Biochemist: The target is a bacterial DNA methyltransferase, with this sequence: MQPFTQRVISVIRSIPPGRVMSYGQVAAAAGSPRAARQVVRILHSSSEKHGLPWHRVVNKLGEVAIQEEEGRYTQRVLLEGEGVEFGLGGRIDLEEYAHIPELESEPEPDEVDTDPDDIL

The starting minibinder is: SPEDERIFRRLMAQAEGLAPQDRESGVGMVEELIRRRRAGELDDAQFREMRLIVEQALDAWESLAAEDAAQ

Predicted structure:
Amino acid sequence: MQPFTQRVISVIRSIPPGRVMSYGQVAAAAGSPRAARQVVRILHSSSEKHGLPWHRVVNKLGEVAIQEEEGRYTQRVLLEGEGVEFGLGGRIDLEEYAHIPELESEPEPDEVDTDPDDIL
Amino acid sequence: SPEDERIFRRLMAQAEGLAPQDRESGVGMVEELIRRRRAGELDDAQFREMRLIVEQALDAWESLAAEDAAQ
């Protein structure tokens, strides 16, 4: 089991090209759904060192949140180059483009290696 | 450069305008960017990328604070 910071880094690193996550979705996938502010800090402090795809993290409305026009355009171009489409309001349809990682829980060590716990 | 100084003033003003719980983090983030650039630790491309990452963080905290205020 990893500390929250390492779980956040792992979740963000796992976002494939052409997919996005919101800050809150990253926090929830890392096991602490109320820690979106900490995700903001971790993304900033760890992106350069770990080469994180910071451009794949957006706000909960599916918007590139950068206020400055050139920066907003730059992040949009990066995402469009990966196949992400922006709607008329400049919003990404999160139902279509959100990455849904396997949720990290605090399992017993051996239970993670069994077949997926697909009850049905 | 004069362009860098304009960017620094804009980012610091944005950070100082954050909600109280986020302001210290935002100001510290901008101060570190300024220090690294002035010390010659960031070339133009690195500075542009780190600036975008800082801008993204400041805007994210503004959005989160707006959500809190709406409750």
């Amino acid at each position: 089991m990893q500390p929250f910071t390492q779980r956040v880094i792992s979740v963000i690193r796992s976002i494939p090209p052409g997919r996005v996550m919101s800050y809150g979705q990253v926090a929830a996938a890392a096991g602490s759904p109320r820690a979106a502010r900490q995700v903001v800090r971790i993304l900033h402090s760890s992106s350069e060192k770990h080469g994180l795809p910071w451009h794949r993290v957006v706000n909960k409305l599916g918007e590139v949140a950068i206020q400055e026009e050139e920066g907003r355009y730059t992040q949009r171009v990066l995402l469009e180059g990966e196949g992400v489409e922006f709607g008329l309001g400049g919003r990404i349809d999160l139902e279509e483009y959100a990455h849904i990682p396997e949720l990290e829980s605090e399992p017993e060590p051996d239970e993670v290696d069994t077949d997926p716990d697909d009850i049905l | 450069s004069p362009e860098d100084e304009r960017i620094f003033r804009r980012l610091m003003a944005q950070a100082e305008g954050l909600a109280p719980q986020d302001r210290e983090s935002g100001v510290g983030m901008v101060e570190e960017l300024i220090r690294r650039r002035r010390a010659g630790e960031l070339d133009d491309a690195q500075f542009r990328e780190m600036r975008l990452i800082v801008e993204q963080a400041l805007d994210a905290w503004e959005s989160l604070a707006a959500e809190d205020a709406a409750q």

Structural biologist: The structures and outcomes we discuss are computed predictions, and real binding may differ.

Biochemist: What does A65W do to binding?

Structural biologist: It greatly impairs predicted binding. The binder's A65, in helix 3, only grazes the target's R37, and with tryptophan there the binder cannot be placed reliably. There may be too little room for the ring. The starting design remains the incumbent.

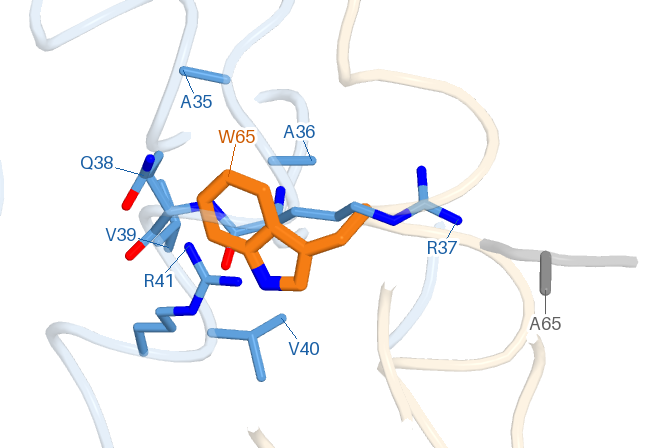
A65W overlaid on the earlier pose, with the old side chain gray, the new one orange and target residues A35 to R41 blue. Throughout, dashed lines are the polar contacts of just the one model drawn; the description keeps to bonds found in a majority of the models.

Biochemist: Would swapping the incumbent for the A65F design be an improvement?

Structural biologist: No, a large predicted setback. Phenylalanine, like alanine, hardly reaches the target's R37, while packing shifts elsewhere. The contacts offer no clear cause, but both aromatic results suggest this position suits a small residue.

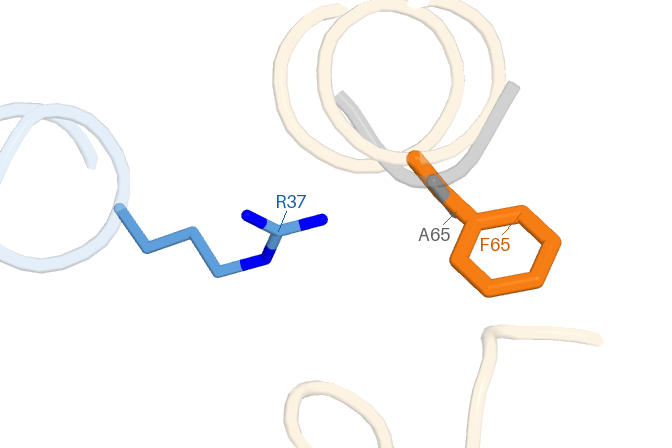
A65F beside the target's R37.

Biochemist: What consequence does M50Q have?

Structural biologist: Predicted binding becomes stronger, making this the incumbent. In helix 3, methionine lies against the target's E48, whereas glutamine only brushes it, and the binder's Q56 stops packing against the target's Y23. No new contact explains the gain, though a polar amide may suit the charged surroundings better.

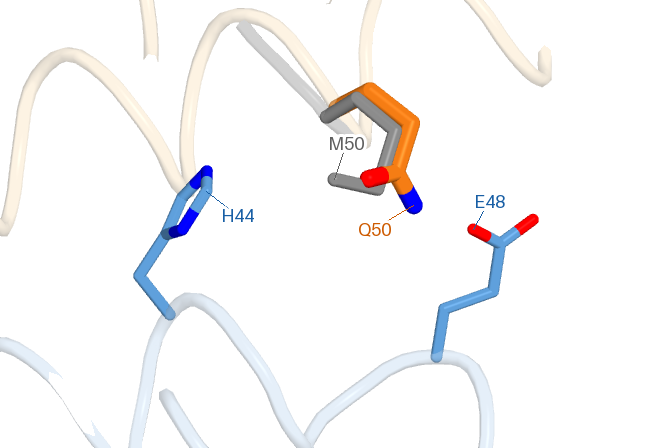
M50Q with the target's H44 and E48.

Biochemist: Suppose someone swaps in E67K. Is that an upgrade?

Structural biologist: No, a predicted downgrade. The binder's E67, late in helix 3, forms a salt bridge with the target's K60. Lysine keeps the packing but puts positive charges together, probably turning attraction into repulsion.

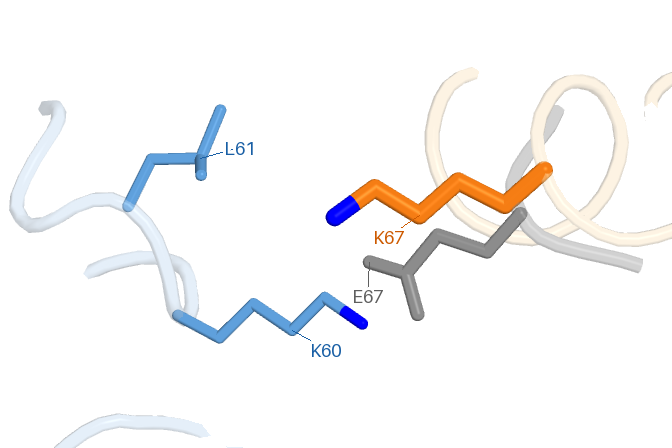
E67K near the target's K60 and L61.

Biochemist: Explain what E49K does.

Structural biologist: It impairs modelled binding. This helix 3 glutamate rests against the target's W54 and hydrogen bonds to it, while lysine scarcely touches it. Lysine cannot accept a hydrogen bond from the indole, which may explain the loss.

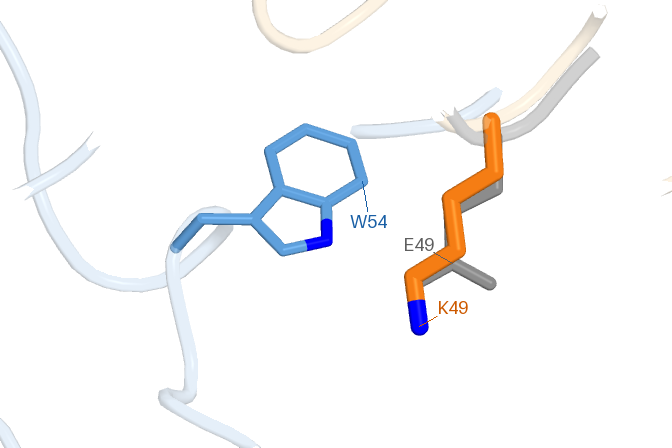
E49K beside the target's W54.

Biochemist: Would L52I improve on the incumbent?

Structural biologist: Yes, a predicted improvement, and it is carried forward with M50Q. Isoleucine keeps this helix 3 position against the target's W54, G71 and T74, giving up I66. The binder's D59 and E62 gain hydrogen bonds to the target's Q67, so the different branching may let the helix settle better against that loop.

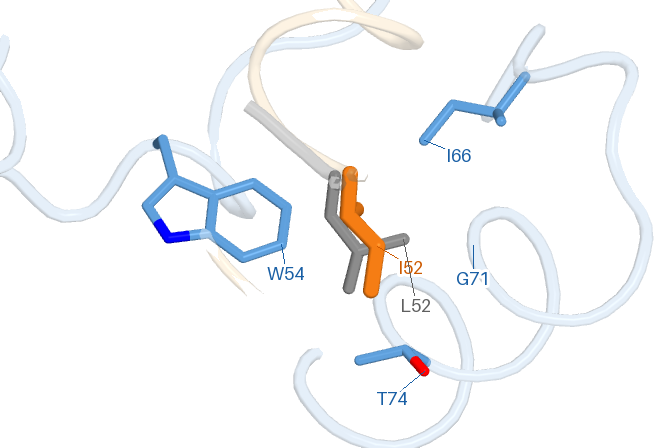
L52I among the target's W54, I66, G71 and T74.

Biochemist: What happens to binding with D22S?

Structural biologist: It is predicted to become much weaker. The binder's D22, in helix 2, lies against the target's R37 and forms a salt bridge with it. With neutral serine, no dependable binding arrangement emerges, suggesting that the charge pair helps anchor the binder.

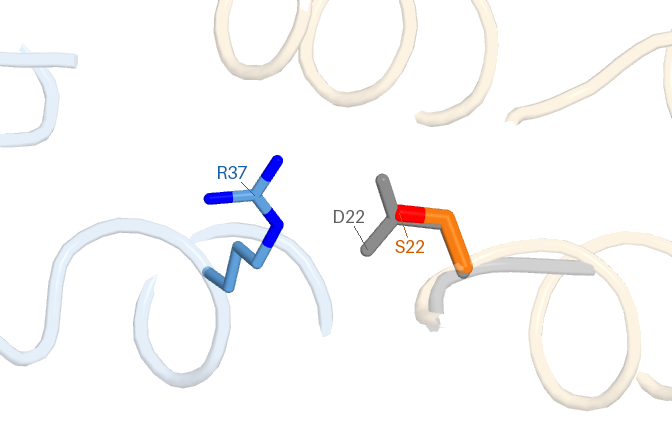
D22S overlaid on the earlier pose, with the target's R37.

Biochemist: Suppose it is D22E instead. Is that an upgrade?

Structural biologist: No, more of a wash in the prediction, so the incumbent keeps aspartate. Glutamate preserves both the packing and the salt bridge with the target's R37, while other contacts come and go. Charge seems to matter more here than length.

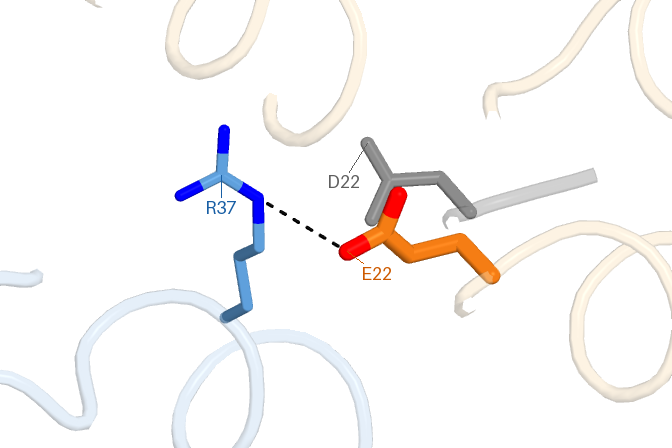
D22E beside the target's R37.

Biochemist: What does Q50Y do to binding?

Structural biologist: It severely impairs predicted binding. In the current incumbent, Q50 rests against the target's E48. Tyrosine loses that contact and only skims the target's H44, and contacts gained elsewhere do not compensate. Of the residues seen here, a flexible, polar one apparently fits best and a rigid ring worst.

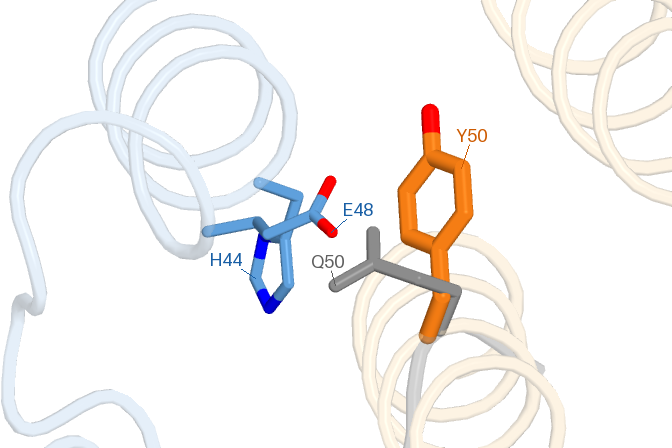
Q50Y with the target's H44 and E48.

Biochemist: Would the E55Q design be an improvement?

Structural biologist: No, a computed setback. The binder's E55, in helix 3, sits near the target's similarly charged E68. Glutamine removes that pairing and packs against the target's I66 as well as E68. However, the binder's D59 loses packing with the target's A65 and a hydrogen bond to its Q67, and the binder's D22 loses packing with the target's R37. Those losses may outweigh the local relief.

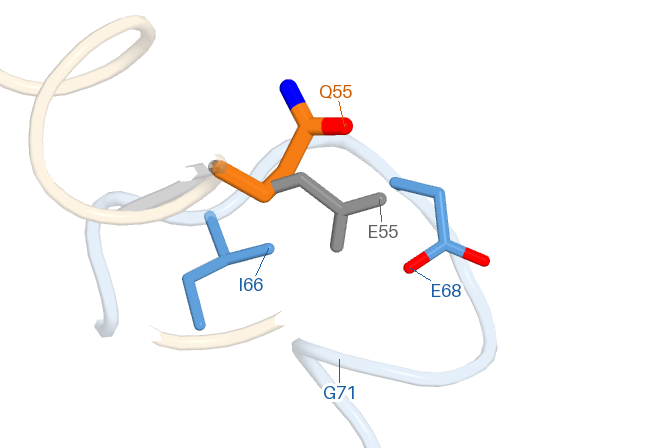
E55Q with the target's I66, E68 and G71.

Biochemist: What is the consequence of A60I?

Structural biologist: Binding is expected to weaken. This helix 3 alanine nestles against the target's Y23 and V40, and isoleucine also reaches its N59 and A65. Meanwhile, the binder's D59 and E67 lose packing against the target's A65 and K60, respectively. The extra bulk may displace its neighbours.

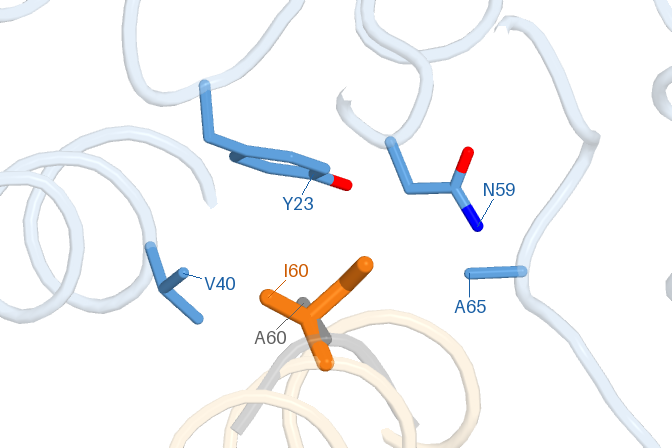
A60I among the target's Y23, V40, N59 and A65.

Biochemist: Suppose A57V goes in. Is that an upgrade?

Structural biologist: No, a large predicted downgrade. The binder's A57, midway along helix 3, lightly touches the target's V40 and H44, and valine presses against both. The gap may fit little more than a methyl group, and valine also favors helices less than alanine does.

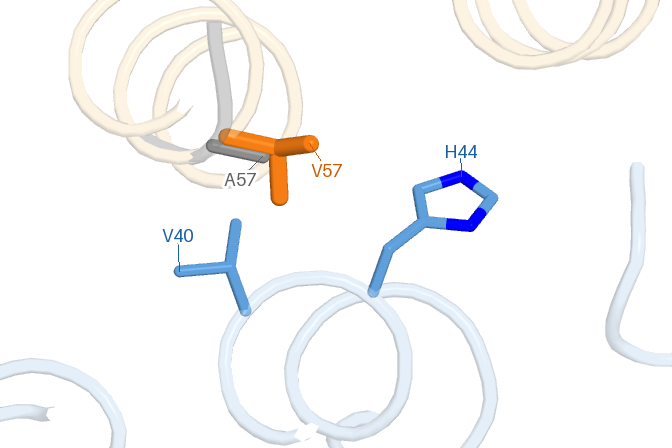
A57V with the target's V40 and H44.

Biochemist: Explain the effect of Q56I.

Structural biologist: It impairs predicted binding. This helix 3 glutamine hydrogen bonds to the target's Y23 and to the backbone of its W54 and V57, while touching I66. Isoleucine packs against the target's W54 and I66, but its side chain cannot hydrogen bond, probably leaving those polar groups without a partner.

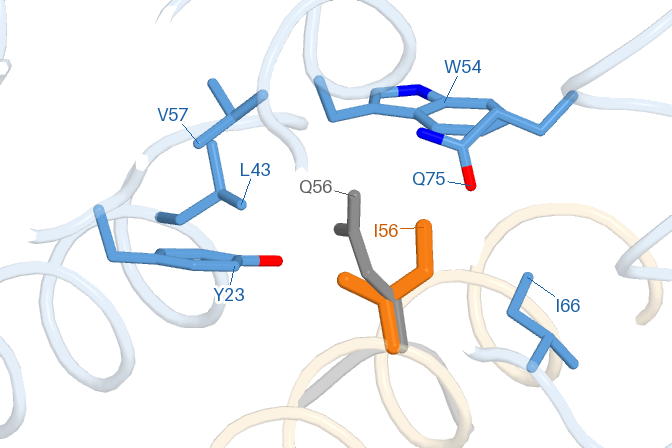
Q56I with target residues including Y23, W54, V57 and I66.

Biochemist: Would trading the incumbent for D22W improve matters?

Structural biologist: No, a major predicted setback. Tryptophan cannot replace aspartate's salt bridge with the target's R37, and the binder's placement becomes uncertain, as with serine. Since glutamate is tolerated, the missing negative charge is the likely common cause.

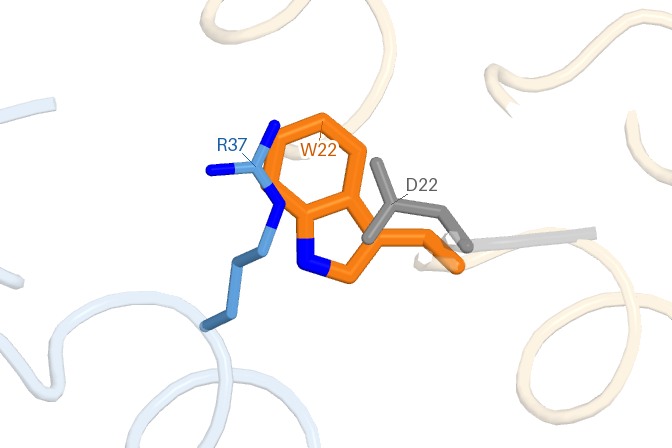
D22W overlaid on the earlier pose, with the target's R37.

Biochemist: What consequence does W61F have?

Structural biologist: Modelled binding becomes stronger, and the change joins M50Q and L52I in the incumbent. Tryptophan, in helix 3, lies against the target's R37, V40 and R41 and hydrogen bonds to the R37 backbone. Phenylalanine keeps only the packing with R37 and V40. The binder's M29 now reaches the target's R41, and the binder's S63 hydrogen bonds to the target's N59. The smaller ring may seat the binder better, even though its Q56 loses the hydrogen bond to the target's Y23 and its E67 the salt bridge to the target's K60.

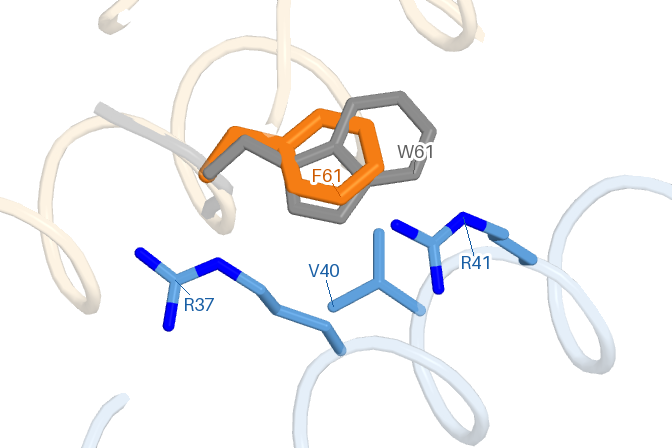
W61F with the target's R37, V40 and R41.

Biochemist: Suppose someone swaps in E62D. Is that an upgrade?

Structural biologist: No, predicted binding is about the same, and the incumbent stays. The binder's E62, in helix 3, hydrogen bonds to the target's Q67, which the shorter aspartate hardly reaches. That bond appears to contribute little.

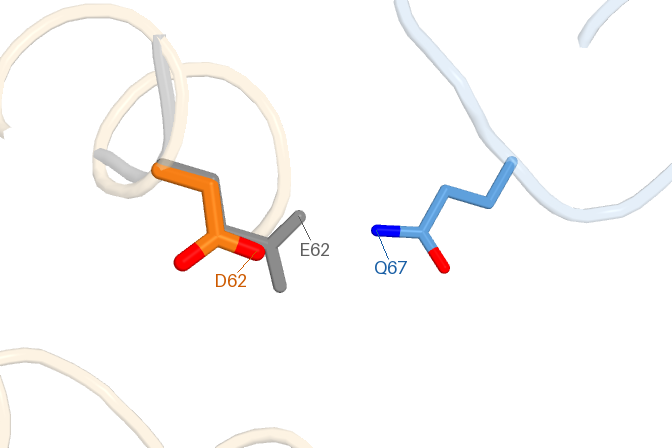
E62D beside the target's Q67.

Biochemist: What does M29E do to binding?

Structural biologist: It impairs computed binding. This helix 2 methionine spans the target's R41 and H44. Glutamate keeps only the H44 contact and forms no salt bridge with R41, so a nonpolar chain lying along the arginine seems more useful here than an opposite charge.

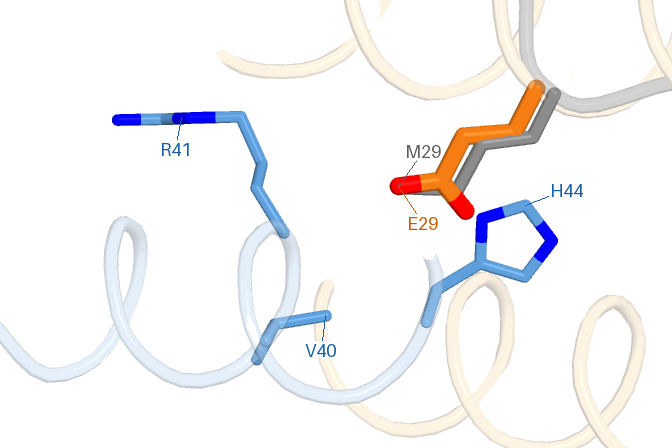
M29E with the target's V40, R41 and H44.

Biochemist: Which design is best overall?

Structural biologist: M50Q/L52I/W61F, which is predicted to bind far better than the start and has a confidently modelled interface. Its sequence is: SPEDERIFRRLMAQAEGLAPQDRESGVGMVEELIRRRRAGELDDAQFREQRIIVEQALDAFESLAAEDAAQ

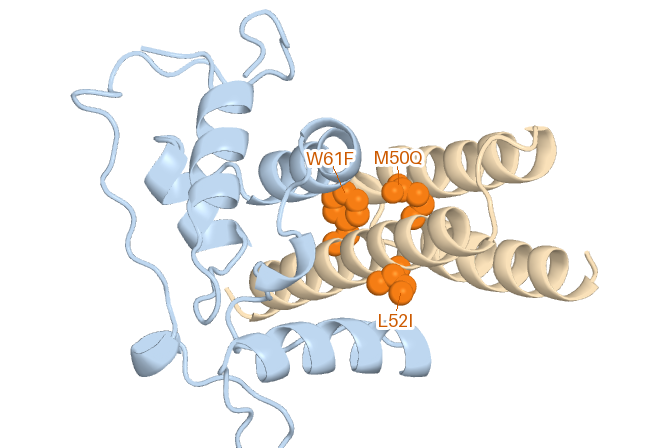
The whole final complex, with the target pale blue, the binder pale orange and the side chains of M50Q/L52I/W61F as orange spheres.

Biochemist: What does this target want from a binder?

Structural biologist: The predictions favor a closely fitting helix 3, supported by helix 2. The binder's nonpolar contacts include I52 and I53 against the target's W54, F61 against the target's R37 and V40, and M29 across the target's R41 and H44. Isoleucine is preferred to leucine at binder position 52, and phenylalanine to tryptophan at 61.

Among the binder's polar positions, they favor an acid at 22 to pair with the target's R37, glutamine at 56 to hydrogen bond with the target's backbone, and glutamine at 50 beside the target's E48. Glutamate fares better than lysine at binder positions 49 and 67, and better than glutamine at 55, while 62 accepts either acid.

They argue most strongly against removing the binder's charge at 22, putting tyrosine at 50, or enlarging the alanines at 57 and 65. Its A60 is also better left small, since touching more of this target does not by itself improve predicted binding.